The target is the transcriptional regulator MraZ from Phycisphaerales, or possibly one domain of it: MLFTGQTDLTIDAKQRLAVPARYRQQLEASGQAAVWVCVPWPGRLLRLFPEATFERLGAAGDETLTPASDVAHMEATLFGLAERIEADSAGRLTLPRRHLELAGLSTQVVVVGVRNRLEVRDRGAWNATMPERFADLPALAERFESRRQGGQA

The starting design is a helical minibinder of 84 residues: SLEERLQELREKKDVTFDQYPEMIMDYNDFYHVAKYELLKEGNLEKYKEVKKEYKETMKFMFASLDDFVANMNRKEQALEEAIQ

A model of the two together, with the target as the first chain:
Amino acid sequence: MLFTGQTDLTIDAKQRLAVPARYRQQLEASGQAAVWVCVPWPGRLLRLFPEATFERLGAAGDETLTPASDVAHMEATLFGLAERIEADSAGRLTLPRRHLELAGLSTQVVVVGVRNRLEVRDRGAWNATMPERFADLPALAERFESRRQGGQA
Amino acid sequence: SLEERLQELREKKDVTFDQYPEMIMDYNDFYHVAKYELLKEGNLEKYKEVKKEYKETMKFMFASLDDFVANMNRKEQALEEAIQ
Repeated sequence: MLFTGQTDLTIDAKQRLAVPARYRQQLEASGQAAVWVCVPWPGRLLRLFPEATFERLGAAGDETLTPASDVAHMEATLFGLAERIEADSAGRLTLPRRHLELAGLSTQVVVVGVRNRLEVRDRGAWNATMPERFADLPALAERFESRRQGGQA
Repeated sequence: SLEERLQELREKKDVTFDQYPEMIMDYNDFYHVAKYELLKEGNLEKYKEVKKEYKETMKFMFASLDDFVANMNRKEQALEEAIQ
């Protein structure tokens, strides 16, 4: 299941986020329940995983993580914050207040499809930082690809 | 069996090369958001600290990947030789 694109949304006064219909339809078409796992993440965002995706990622915890120990310790802490959220009949997720506080999110958000998950991000920060993040991609991709190929040499 | 251990090692390498770019991009993403927030607040001193830390951490992350690759290649070679 591949999530792409972005959608400007507003979190309502009851902390509800309307999951875009296209993503809800993708879950339904895959035979999955309308259940998401919400994880607060550094950088002013929440990650929303389909339930089956989160279970698969959590089960792959041993030697599959890299030895970058400080980053790995951050991920382990964040999995402890994970909460399972069932969408209501209108496709809305009631986001935990503590997640919104930890992520520093206001009501003005953007939902971004990121391959196997959705990310709920601050809309202002997303729009303002995108050009520089995009500009970094070629150099980072080259550094990583050279190591992948060199490891095979 | 030795063949099973070799297969497990190769799968671990593949998973690491799938996951490590995401970790690097997550940190890059975090840095850009932190930079945006600090510059918006006019907090240039903290921005300089965060920028330095970002550069040092990125260097460390790539060095750690180099070490992982070297170790995995040694283990893979040893298993391949033992199987022959």

The site centers on a largely helical stretch of the target from G124 to R148, which presents the nonpolar L137, L140 and F144 among charged residues such as E132, R133, D136 and R147. Nearby strands contribute R47, R117 and R121, and a loop adds P42, G43 and R44. The binder meets this arginine-rich surface with much of its first helix and part of its second.

All structures and binding outcomes described here come from computation, not measurement. Each variant carries mutations in the binder and is compared with the reference, the best design so far, which is initially the starting design.

The first variant, E22Q, leaves predicted binding essentially unchanged. The binder's E22 forms a salt bridge with target R117, whereas the uncharged glutamine only grazes R115 and R117. Elsewhere, binder F62 gains contact with target F144, and binder V69 leaves target G151. The salt bridge appears dispensable, but removing it brings no advantage, so the reference stays.

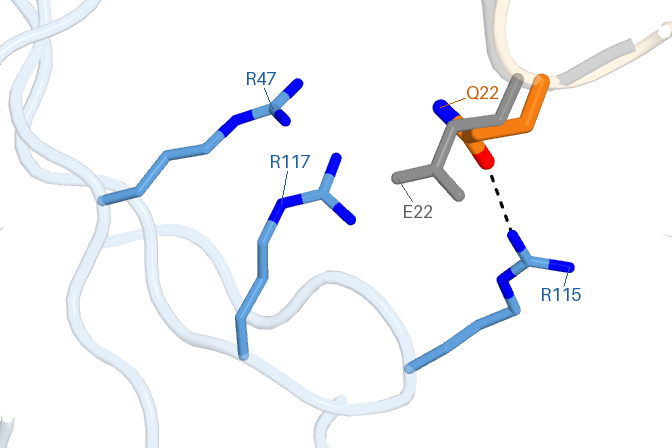
E22Q beside target R47, R115 and R117, with the old side chain in gray, the new one in orange and target residues in blue. Throughout, dashed lines are the polar contacts of just the one model drawn; only those that persist from model to model count as bonds in the text.

L65E is predicted to destabilize the complex severely. In the second helix, the binder's L65 packs against target F144 and R147. The variant yields no reliable bound structure, so its contacts cannot be read. A glutamate might seem a natural partner for an arginine, but the likely problem is that it puts a charge where leucine covers an aromatic ring and the arginine's hydrocarbon stem.

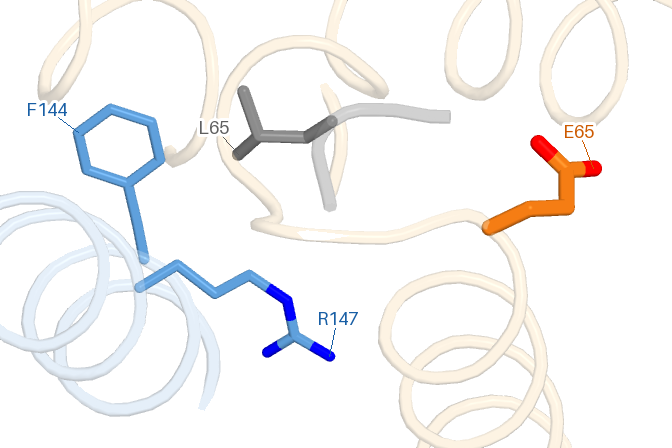
L65E overlaid on the reference pose, with target F144 and R147.

Combining Y36M with L65D is also predicted to be strongly deleterious. In the reference, binder Y36 lies across target A125, A128 and T129, small residues that leave room for a broad ring. The variant cannot be placed with confidence. Since aspartate brings the same charge to position 65 as glutamate, it could explain the loss alone, and the effect of the methionine remains unknown.

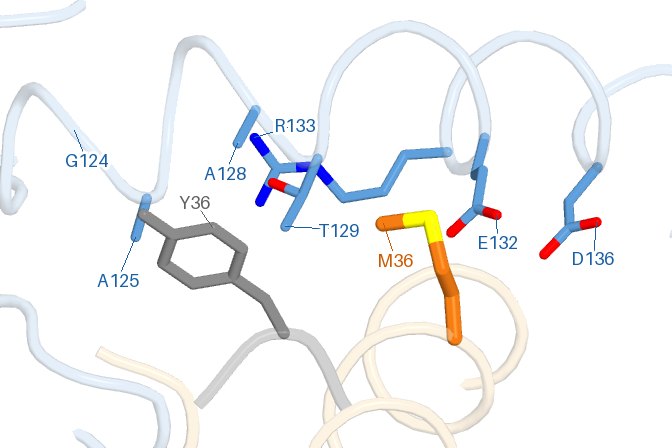
Y36M overlaid on the reference pose, with target residues including A125, A128 and T129.

With K35E, computed binding goes down. The binder's K35 makes a salt bridge with target E132, and the mutation turns that pair into neighboring negative charges. Binder I24 and F62 gain contact with target F144, while binder M23 and V69 lose target T66 and G151, respectively. Repulsion replacing attraction is the simplest explanation: even an arginine-rich target has acidic spots.

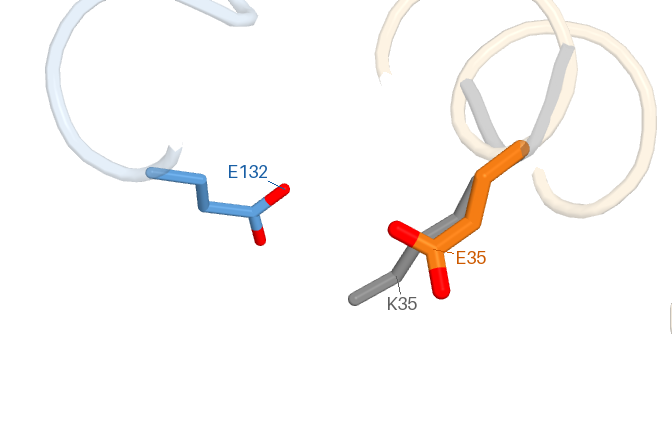
K35E next to target E132.

The variant carrying D26N and F62L is predicted to bind far more weakly. In the reference, binder D26 pairs with target R47, and binder F62 rests on target L140, R143 and R147. No dependable pose emerges for the variant. Asparagine removes the charge and leucine shrinks the packing surface, so either or both could be responsible.

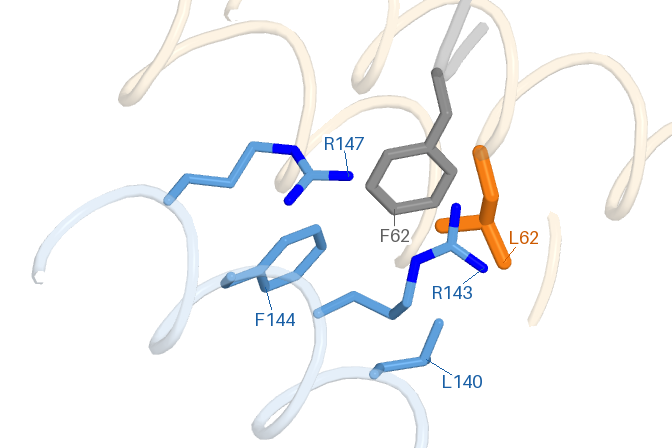
F62L with target L140, R143, F144 and R147.

Predicted binding is reduced by V15A together with L65G. Binder position 15 has no consistent target contact as valine or alanine. At position 65, glycine gives up the packing on target F144 and only brushes R147. The first helix adjusts too: binder I24 and M25 reach F144, while binder F17 loses both F144 and its hydrogen bond to the backbone of target R148.

The missing leucine is the likelier cause, and glycine also tends to weaken helices, though V15A cannot be excluded. The milder outcome suggests that an empty space at position 65 costs less than an acid.

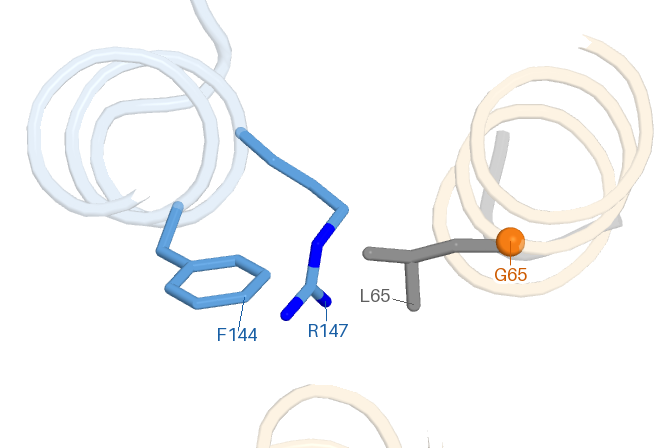
L65G with target F144 and R147.

Y20H with E37K is predicted to destabilize the complex greatly. The binder's Y20 packs against target T66 and F144, while its E37 lies along target R44 and forms a salt bridge with it. The variant has no trustworthy pose. Lysine would face a like charge at R44, and histidine is smaller and more polar than tyrosine, but their effects cannot be separated.

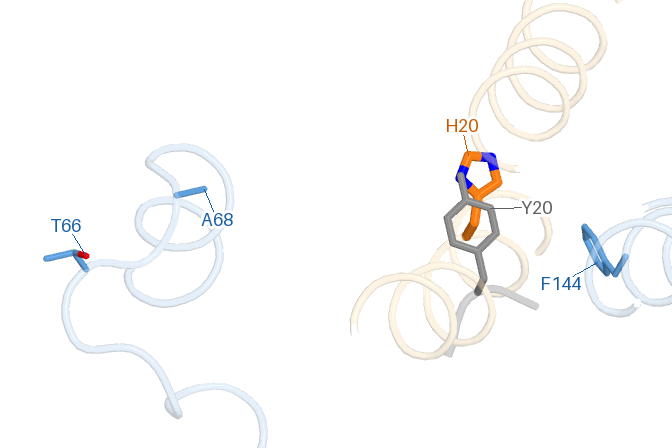
Y20H with target T66, A68 and F144.

For Q19E with D29E, computed binding falls sharply. Binder Q19 only skims the target's own L65. Binder D29 is much more engaged, forming salt bridges with target R121 and R133 despite the nearby target E119. Again there is no reliable bound structure. Glutamate keeps the charge at position 29 but reaches farther, perhaps too far for this arginine cluster, although the new charge at position 19 may also contribute.

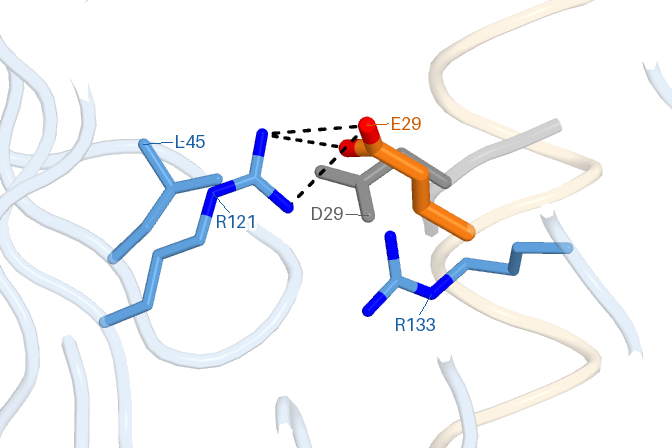
D29E with target L45, R121 and R133.

K12E is predicted to be neutral. The binder's K12 forms a salt bridge with target E63, whereas the glutamate makes no lasting target contact, and binder V69 also slips off target G151. Unlike the reversal at position 35, this one leaves no like charges close together, which may be why it is tolerated. The reference is still the starting design.

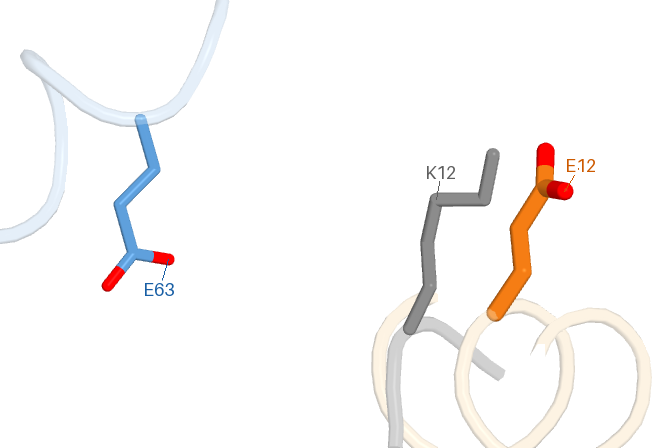
K12E near target E63.

Y20F is predicted to bind more tightly. Removing the hydroxyl ends this residue's packing on target T66 and F144, and the phenylalanine has no stable target contact of its own. Instead, binder I24 and M25 move onto F144, and binder D18 gains a salt bridge with target R148. Binder F17 loses F144 and its hydrogen bond to the R148 backbone, and binder M23 leaves T66.

The benefit therefore seems indirect, perhaps from the first helix settling differently against the target. Some of the same shifts accompany V15A with L65G, so the contacts explain the gain only partly. This variant becomes the reference.

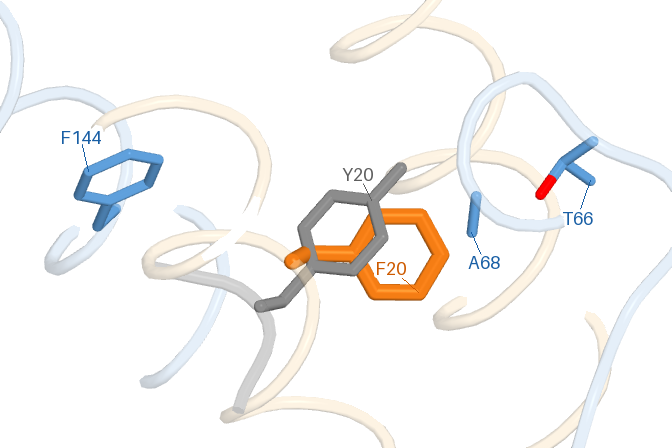
Y20F with target T66, A68 and F144.

Adding P21V and N73D improves predicted binding. Binder position 21 packs on target F144 as either proline or valine, and position 73 only grazes target G150 and G151 before and after. The visible change is that binder F17 regains F144. Valine restores a backbone amide hydrogen that proline lacks and may let the helix sit more comfortably, while aspartate may suit the generally positive surface. Neither is tested alone, and both join Y20F in the new reference.

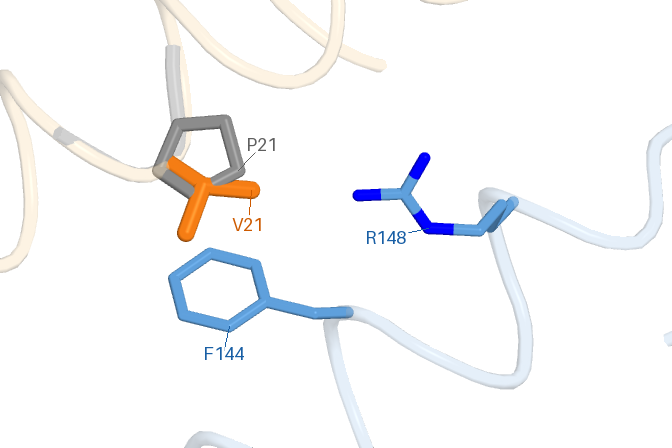
P21V with target F144 and R148.

F62Y is predicted to be deleterious. The binder's F62 now packs against target L140, R143, F144 and R147. Tyrosine keeps the others but loses L140, plausibly because its hydroxyl fits poorly by that nonpolar side chain and displaces the ring. Phenylalanine is retained.

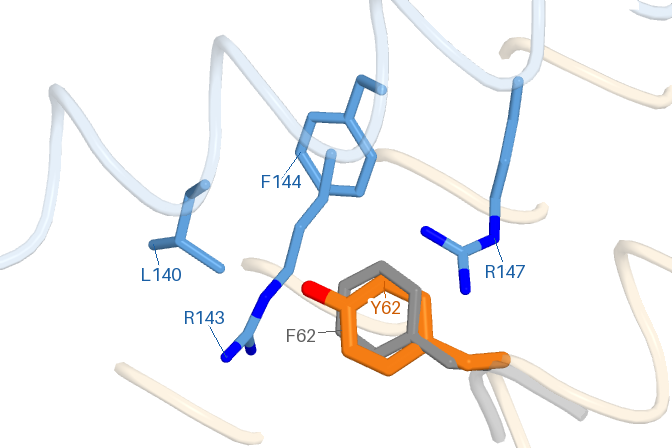
F62Y with target L140, R143, F144 and R147.

T16I with E37D makes no appreciable difference to predicted binding. Binder T16 has no regular partner, whereas isoleucine packs on the target's L65. The shorter D37 keeps the salt bridge to target R44 but no longer packs along it. Either both changes matter little or they offset each other, and neither is carried forward.

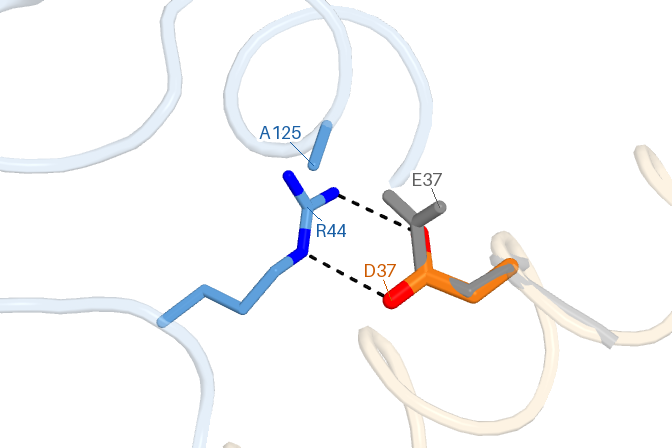
E37D with target R44 and A125.

Computed binding also stays level with Q19M. In this reference the binder's Q19 makes no sustained target contact, and methionine merely brushes target T64. A nonpolar side chain probably buries too little here to help, so glutamine stays.

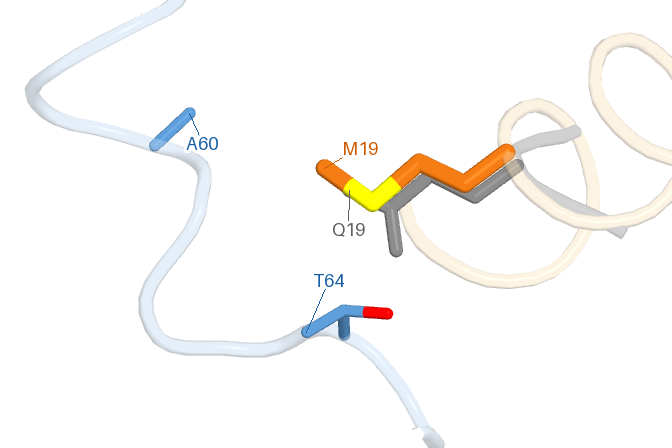
Q19M with target A60 and T64.

D26I with D29V is predicted to be highly deleterious. These binder aspartates form salt bridges, D26 with target R47 and D29 with target R121 and R133, and without them no credible pose is found. Nonpolar replacements would leave the arginines without counter-charges, and both branch close to the backbone, which helices tolerate less well. The share due to each mutation is unresolved.

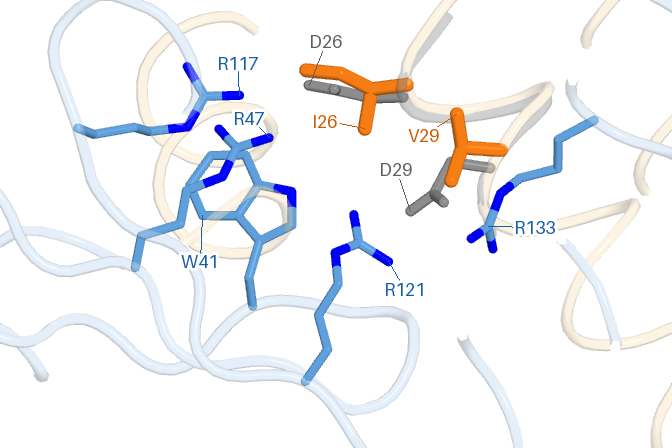
D26I and D29V overlaid on the reference pose, with target W41, R47, R117, R121 and R133.

Pairing K13R with E37D is predicted to be neutral. Binder K13 has no persistent target contact, and arginine only grazes target R148 and Q152. D37 again holds the salt bridge to target R44 while losing the packing, and binder D73 settles against target G151. With this second pairing, it seems likely that position 37 accepts either acid. The reference is unchanged.

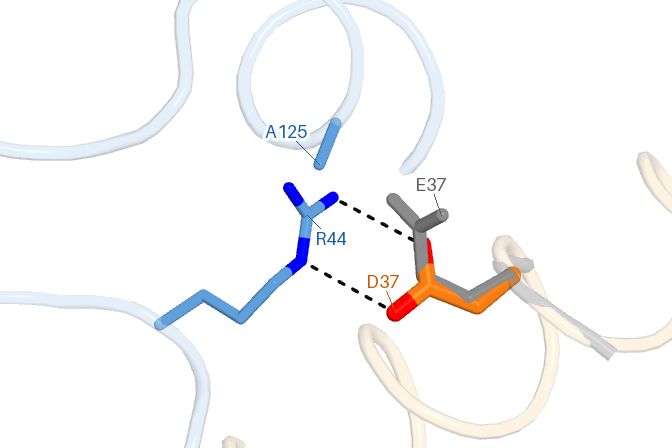
E37D with target R44 and A125.

D14S leaves predicted binding about where it is. Aspartate and serine at this binder position both make only glancing contact with target R148, so the charge apparently contributes little. The mutation is not kept.

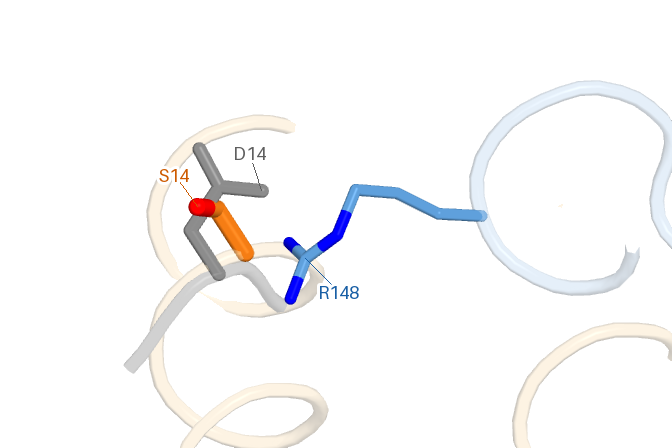
D14S near target R148.

With F17Y, the binder is predicted to bind more weakly. Like F17, the tyrosine packs on target F144, R147 and R148. It also hydrogen-bonds to the backbone of F144 and R148, and binder D14 gains a salt bridge with R148. These added contacts do not explain the decline. One possibility is that stripping water from the hydroxyl costs more than the new bonds repay.

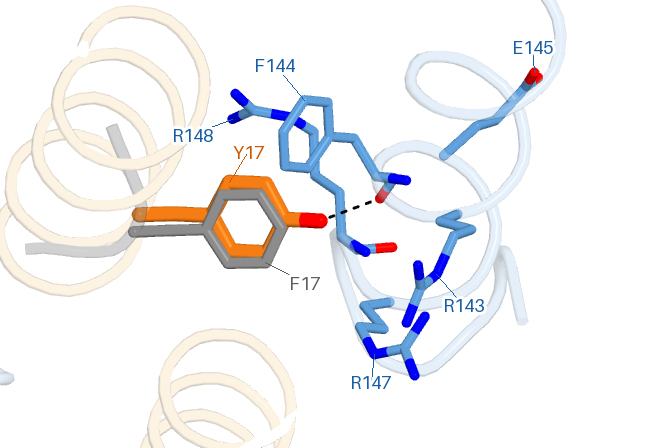
F17Y with target residues including F144, R147 and R148.

The best design overall carries Y20F, P21V and N73D. It has a confidently modelled interface and is predicted to bind much more tightly than the starting design: SLEERLQELREKKDVTFDQFVEMIMDYNDFYHVAKYELLKEGNLEKYKEVKKEYKETMKFMFASLDDFVANMDRKEQALEEAIQ

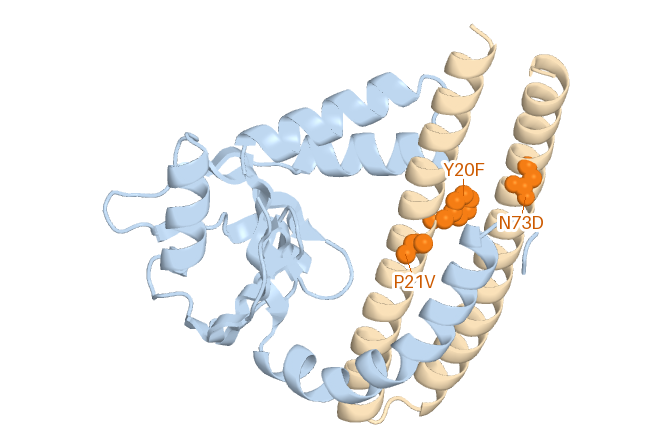
The whole final complex, with the target in pale blue, the binder in pale orange and the side chains that differ from the start as orange spheres.

For this target, the predictions favor nonpolar packing around F144, L140 and the stem of R147, supplied by binder F17, V21, I24, M25, F62 and L65. They prefer phenylalanine to tyrosine at binder positions 17, 20 and 62, although F20 seems to act indirectly. V21 and D73 are supported only as a pair.

Along the first helix, the predictions favor matched charges: binder D26 facing target R47, D29 facing R121 and R133, an acid at position 37 facing R44, and K35 facing E132. The evidence at 26, 29 and 37 comes from paired mutations and is less certain. Binder F30 and V33 cover the target's P42–R44 loop, Y36 covers A125, A128 and T129, and N28 and H32 hydrogen-bond to D136, though none of these is tested alone. Binder D18 and D66, which pair with target R148 and R147, are likewise untested.

Binder positions 12, 13, 14, 16, 19 and 22 appear to allow some freedom. The changes the predictions argue against are an acid or glycine at position 65, an acid at 35, added hydroxyls on the aromatic rings near target F144, and loss of the aspartate pair at 26 and 29.